# Redesigning a minibinder for a DUF2218 domain-containing protein from Rhodobacterales

Target sequence: MESRAVFRTEKASQYIASLCQHFGRKVPAKTDGATGRIEFPFGQCSLKADAGALELTVAADDRADLEKAAEVVGSHLERFAFRENPEITWHTAEAPTATR

Starting binder: SEEDAEDEAEIRRLARRGRRARAGEAEPDFMLTLLLLEHRLKKASGAKARRLRRKIRRVRRLKRAYLRRMRRLRAALRRAQ

Computed backbone of the complex, before any changes:
């Protein structure tokens, strides 16, 4: 399952660096400046700086873990970006396929 | 154990930051700490699981106390306006 958010900002690379540095103290995290990746035990987060925006994608095996990943990443981004009054809205790509 | 000592240090850090938090400051990282402890609990049994459950309860109590304190601070700020 995946969920995505886009945060318009001119500081995307700075937020990627801050998020990766912060989470990297407890979980694997890396960045090349324009992209980042964070590996939680319950899911993953990919980050990309693109044309005045920070693109976030979280992924997990089930909805509960997906929501955990989205909430923890979103809340930390809001803390780092507090001066920009962030409005982080997540859009989930698909429903679970557990109907068998 | 070394794992228990690291957990204790992190929980004490959360408690200290929660006591010192002011309105408008970032929330201490209760959520990540709980998510990591809960994941470790899934893999644990016996005495280790019991210790992890106690740590999770401590962090949850700290979070509740922090949220209660922030509600009081926010209410006080509204009255001052």

All structures and binding effects described here were computed, and none was measured.

## Round 1: D29->S/L36->F

D29->S/L36->F was predicted to destabilize the complex severely, and the variant had no reliable pose. In the starting binder, loop residue D29 hydrogen-bonded to target H22 and H76, while L36 in helix 2 lay against target K26 and P41. Serine may have been too short, or phenylalanine too bulky.

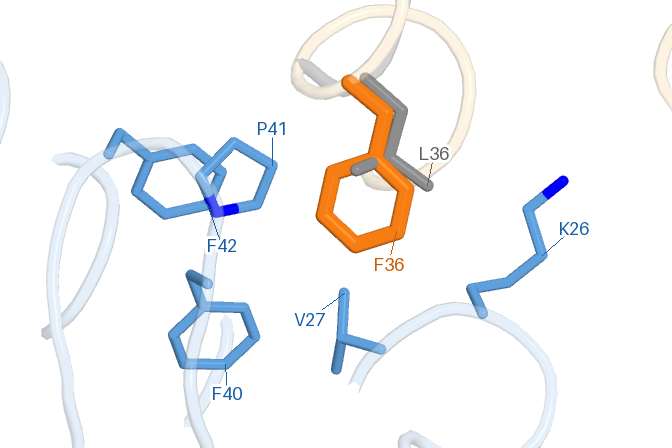
Binder L36->F near target K26 and P41, with the old side chain gray, the new one orange and target residues blue. The close-ups each come from a single predicted structure, whose polar contacts are dashed; a bond that most other predictions lack is treated as absent in the text.

## Round 2: D29->N/L36->K

D29->N/L36->K also gave a large predicted loss, with no dependable placement. Asparagine kept aspartate's shape but lacked its charge, which probably suited the nearby target R79. Lysine, meanwhile, brought a positive charge toward target K26.

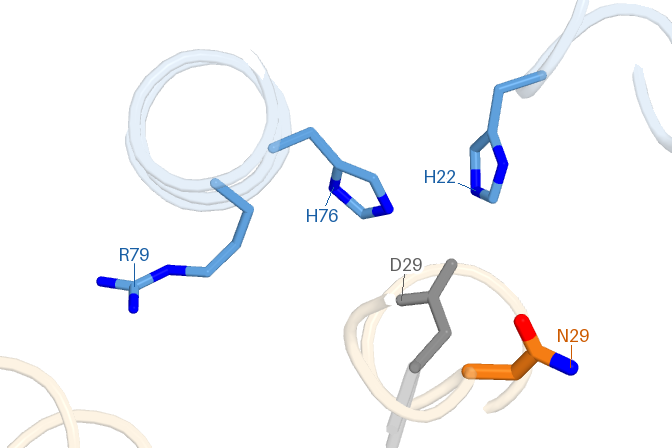
Binder D29->N with target H22, H76 and R79.

## Round 3: D29->K/L36->S

D29->K/L36->S scored far below the starting design, and its binding mode was uncertain. It reversed the loop's charge beside a basic target patch and removed most of leucine's nonpolar surface. Because both positions had changed together each time, neither could be blamed alone.

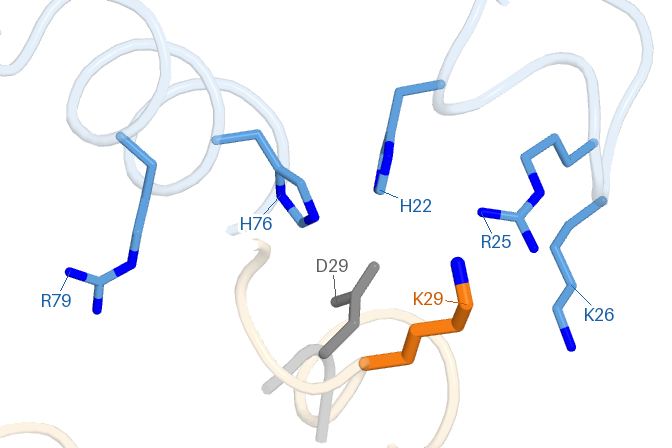
Binder D29->K with target H22, R25, H76 and R79.

## Round 4: E27->R/M31->K

E27->R/M31->K left predicted binding about unchanged, so the starting design remained the current lead. Binder E27 had only grazed target R79; arginine rested against it and made a backbone hydrogen bond, but brought like charges together. In helix 2, M31 had touched target E71 and V72, whereas lysine gave up V72 and formed a salt bridge with E71. These trades may have cancelled.

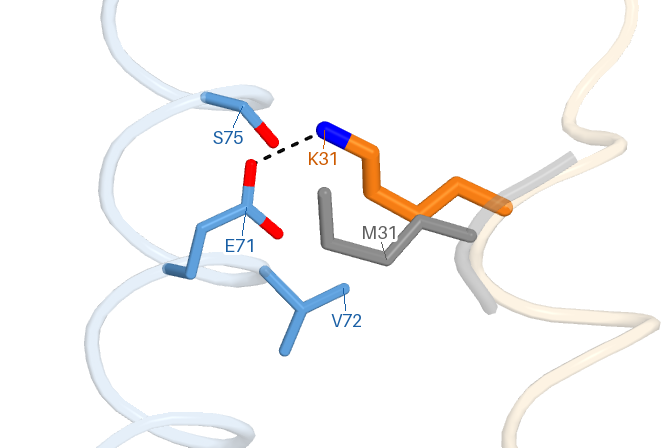
Binder M31->K with target E71, V72 and S75.

## Round 5: P28->W/H39->F

P28->W/H39->F was predicted to bind worse and could not be placed with confidence. Binder P28 had scarcely reached target R79, and H39 had leaned on target P41. Losing proline may have loosened the loop, while phenylalanine lacked histidine's hydrogen-bonding nitrogens.

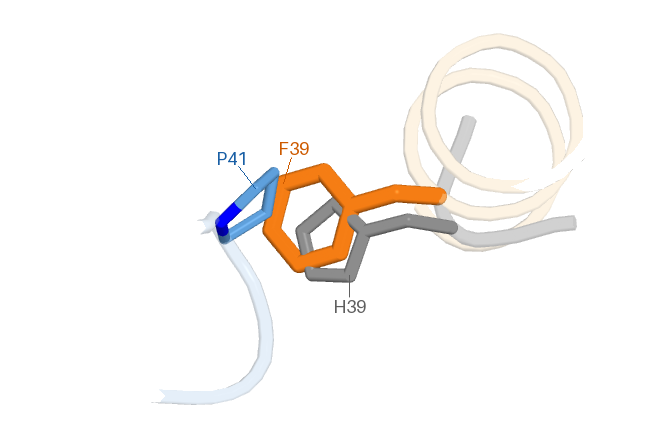
Binder H39->F beside target P41.

## Round 6: E27->F/L36->R

E27->F/L36->R brought a predicted loss and an unresolved pose. Binder position 27 had made little contact, so the likelier cause was exchanging leucine's nonpolar packing for a positive charge beside target K26.

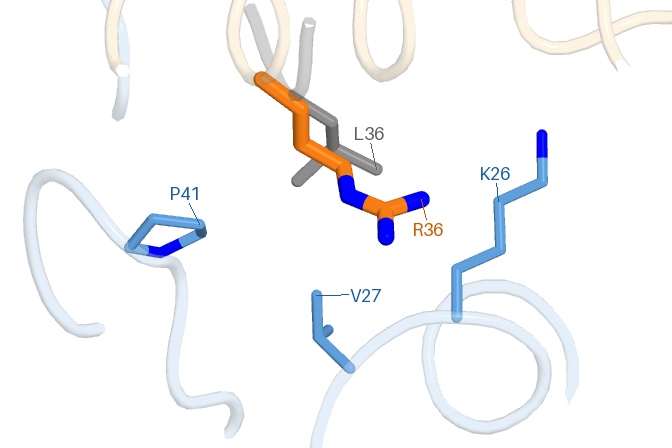
Binder L36->R with target K26, V27 and P41.

## Round 7: L32->F/L35->A

L32->F/L35->A was predicted to stabilize the complex and became the current lead. Both positions lay in binder helix 2. Phenylalanine kept leucine's contacts with target F23, K26 and F40, and traded V72 for V27. Alanine still touched target F42 and K68 but no longer V72.

The ring plausibly suited its aromatic neighbours, with alanine allowing room to settle. New salt bridges also joined binder D29 to target R79 and binder K42 to target D62.

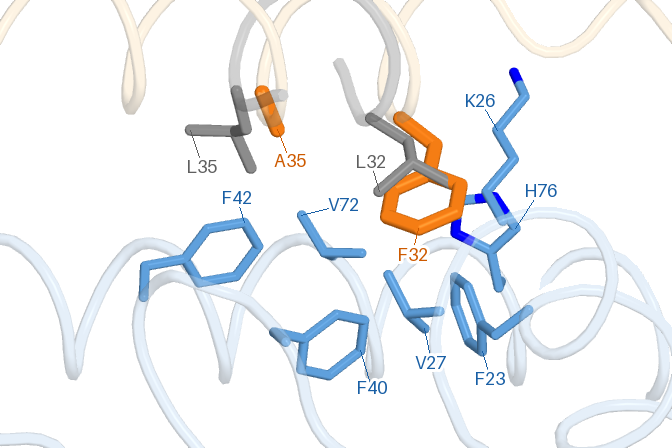
Binder L32->F/L35->A with target F23, K26, V27, F40, F42 and V72.

## Round 8: F32->I/K42->R

F32->I/K42->R scored far below the current lead. Isoleucine lost target F23 and V27 and reached F42 and V72 instead. In helix 2, arginine kept lysine's salt bridges to target D62 and D65 but approached the like-charged K68. Binder D29 also stopped packing against target H76, despite gaining a salt bridge to R25, which suggested a shifted fit.

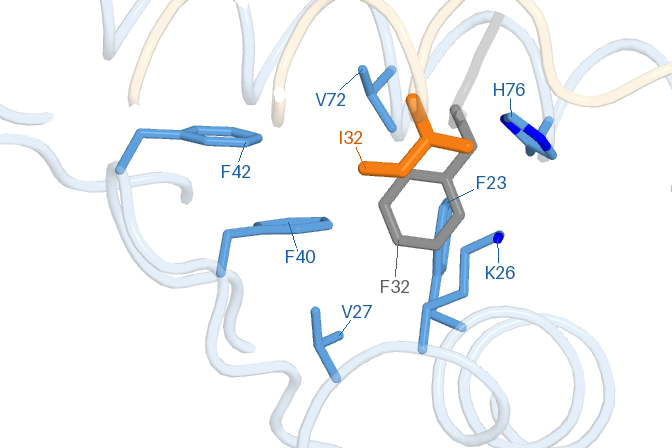
Binder F32->I with target F23, V27, F40, F42 and V72.

## Round 9: F32->S/K42->Y

A large predicted loss followed F32->S/K42->Y, and no credible pose emerged. Serine probably left the space by target F23 and F40 unfilled, and tyrosine could not form salt bridges with target D62 and D65.

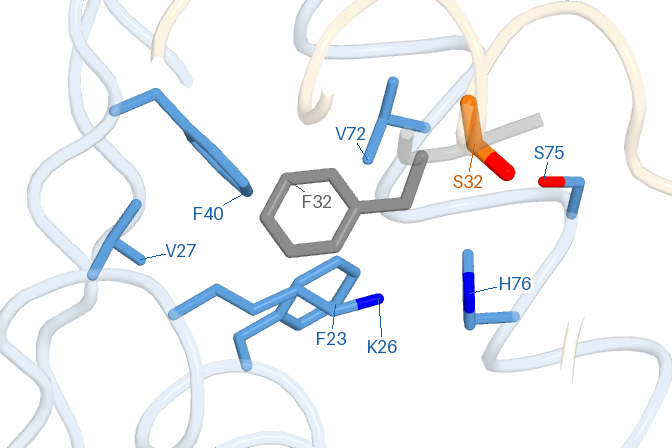
Binder F32->S with target F23, K26, V27 and F40.

## Round 10: M31->H/L36->W

M31->H/L36->W was predicted to bind much worse, with no well-defined complex. Binder M31 had lain along target E71, V72 and S75, and L36 against K26 and P41. Rigid rings may have fitted poorly where flexible side chains had sat.

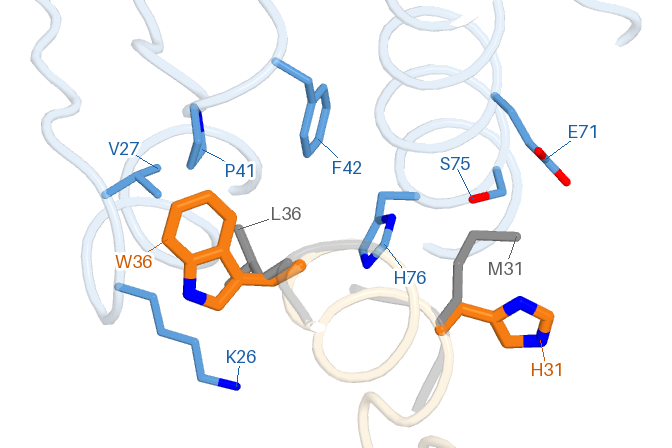
Binder M31->H/L36->W laid onto the earlier design's pose, with target K26, P41, E71 and S75.

## Round 11: M31->L/H39->W

M31->L/H39->W gave a predicted gain and took over as the current lead. Leucine kept target E71 and V72 but dropped S75. Binder H39 by now touched target P41 and F42 and hydrogen-bonded to the P41 backbone, and tryptophan preserved all of this. Its broader ring may have covered the patch better, though leucine could also have contributed. Binder K42 lost its bridge to target D62.

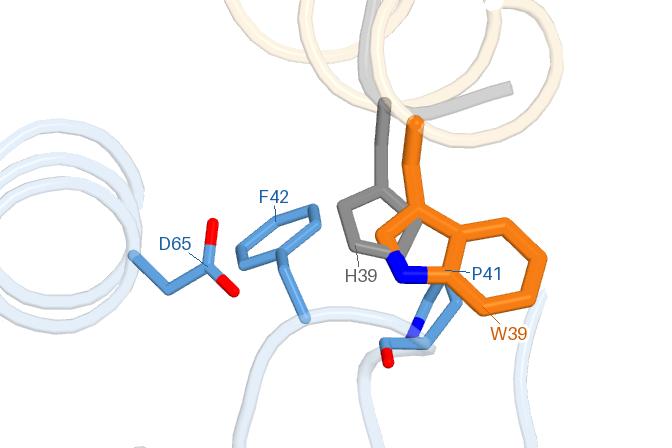
Binder H39->W with target P41, F42 and D65.

## Round 12: R17->Q/K43->H

R17->Q/K43->H scored above the current lead and replaced it. Neither binder position, in helices 1 and 2 respectively, touched the target consistently before or after. Binder E10 gained packing against target K26, but the contacts offered no clear explanation.

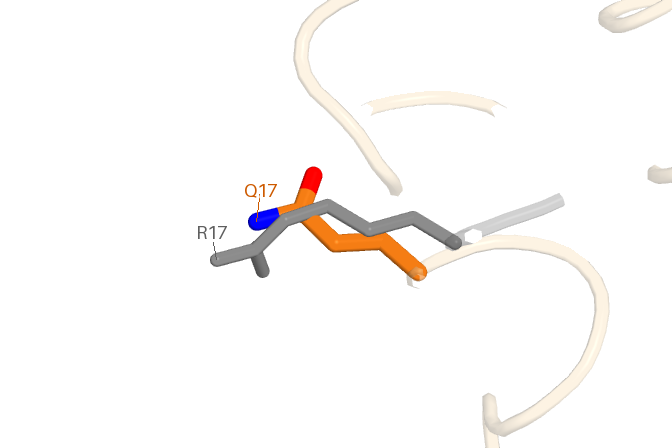
Binder R17->Q, with no target residue close enough to draw.

## Round 13: F32->I/L36->M

F32->I/L36->M was predicted to destabilize the complex greatly. Isoleucine again exchanged target V27 for F42 and V72, this time keeping F23. Methionine held target P41 but moved from K26 to V27. Packing was also lost between binder E10 and target K26, and between binder D29 and target H76. Both isoleucine variants thus disturbed D29, hinting that position 32 helped seat the loop.

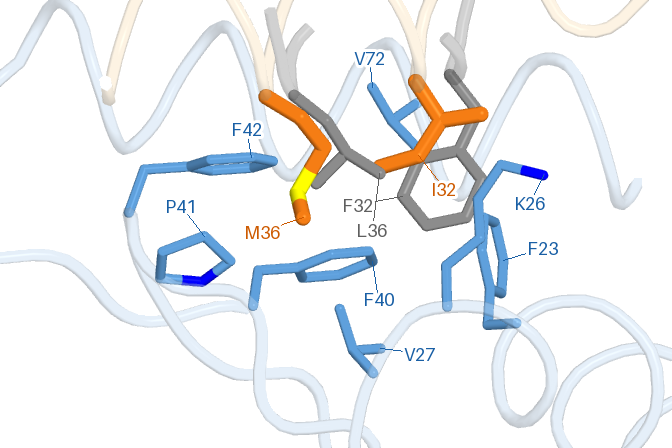
Binder F32->I/L36->M with target F23, K26, V27, F40 and P41.

## Round 14: L31->E/W39->H

With L31->E/W39->H came a large predicted loss. Glutamate gave up leucine's contacts with target E71 and V72, perhaps repelled by E71. Histidine kept the same partners as tryptophan, although with a smaller ring.

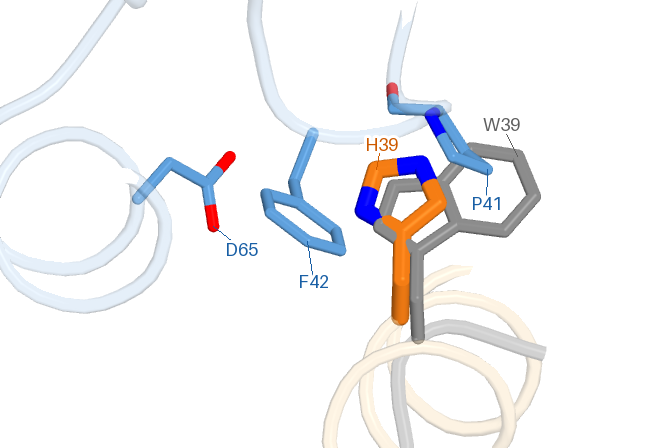
Binder W39->H with target P41, F42 and D65.

## Round 15: A23->V/A44->S

A23->V/A44->S scored level with the current lead and was not kept. Both replacements lay in binder loops, with no lasting target contact before or after.

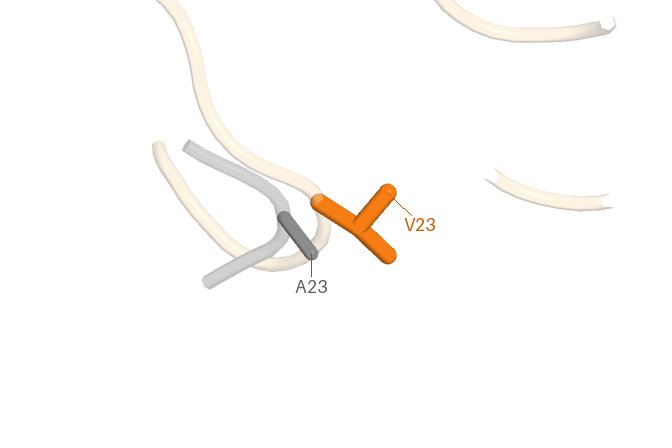
Binder A23->V, with no target residue within drawing range.

## Round 16: R13->W/F32->L

R13->W/F32->L was predicted to bind worse. Tryptophan in helix 1 removed a like-charge pairing with target R25 but made no stable contact. Leucine kept target F23, K26 and F40 while losing V27, and binder E10 stopped packing against K26. This supported a preference for phenylalanine without isolating it.

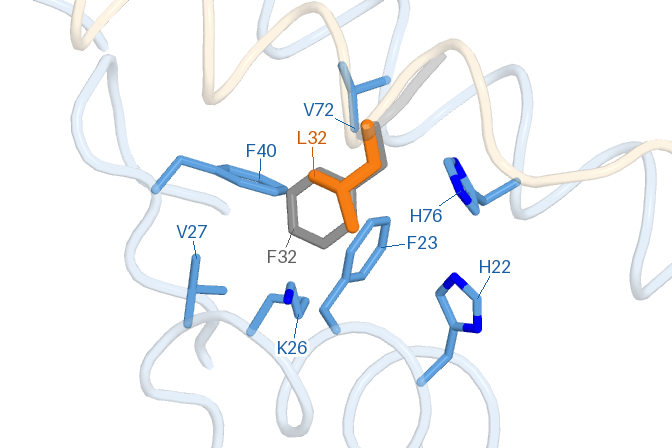
Binder F32->L with target F23, K26, V27 and F40.

## Round 17: P28->Q/F32->Y

P28->Q/F32->Y fell far below the current lead in the predictions. Glutamine reached target S75, H76 and R79, and tyrosine exchanged K26 and V27 for V72 and H76. Binder E25 gained a salt bridge to target R79, but binder E27 lost its backbone hydrogen bond there, and D29 lost its bonds to target H22 and H76. Either the added hydroxyl or the missing proline may have displaced the loop.

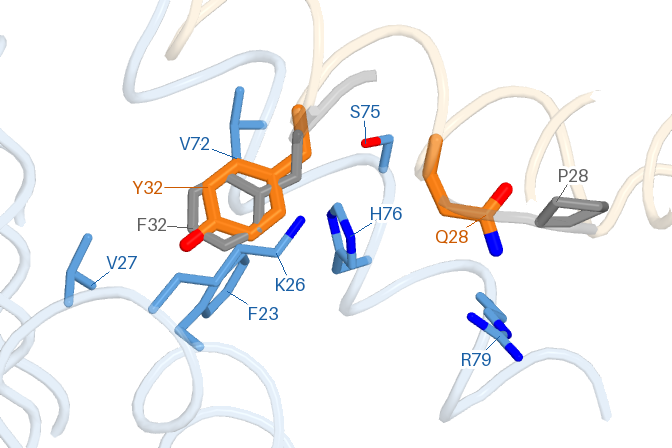
Binder P28->Q/F32->Y with target F23, V72, S75, H76 and R79.

## Round 18: L31->V/K42->R

L31->V/K42->R produced a predicted loss. Valine still touched target E71 and V72, arginine still bridged to D65, and binder F32 gained V72, so the contacts did not explain the result.

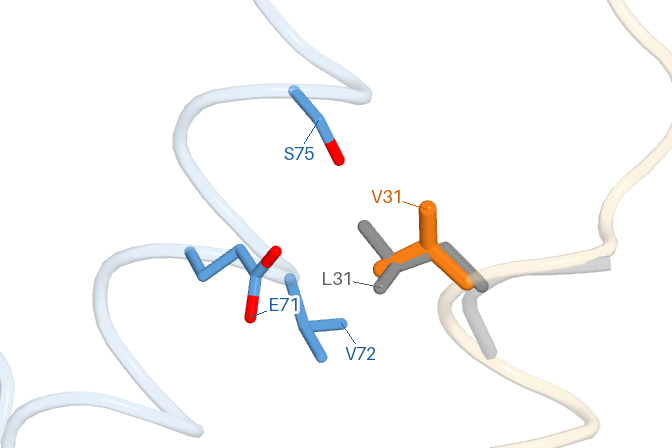
Binder L31->V with target E71, V72 and S75.

## The final design

The best design came from round 12 and carried R17->Q/M31->L/L32->F/L35->A/H39->W/K43->H. It had a confidently modelled interface and was predicted to bind far better than the start.

Final binder: SEEDAEDEAEIRRLARQGRRARAGEAEPDFLFTLALLEWRLKHASGAKARRLRRKIRRVRRLKRAYLRRMRRLRAALRRAQ

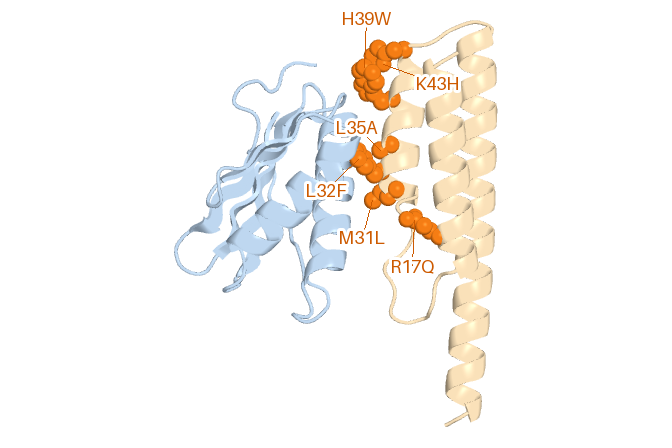
The final complex, with the target pale blue, the binder pale orange and side chains that differ from the start as orange spheres.

## What this target wants from a binder

Replacements always came in pairs, so single-position preferences remained inferences. The predictions favored a nonpolar face on binder helix 2: phenylalanine at 32 against target F23, K26, V27 and F40, leucine at 31 against E71 and V72, a small alanine at 35 against F42 and K68, and leucine at 36 against K26 and P41. At 39 they favored tryptophan, which covered target P41 and F42 and hydrogen-bonded to the P41 backbone.

Around that face, the favored design kept binder D29 bonded to target H22 and H76, with proline just before it. Salt bridges ran from binder E10, E38 and K42 to target K26, K68 and D65, respectively.

The predictions argued against replacing binder P28, D29 or L36, putting an acid at 31 beside target E71, or substituting isoleucine, serine or tyrosine at 32. Extra contacts did not compensate in variants that disturbed the fit of D29 against the target's histidines.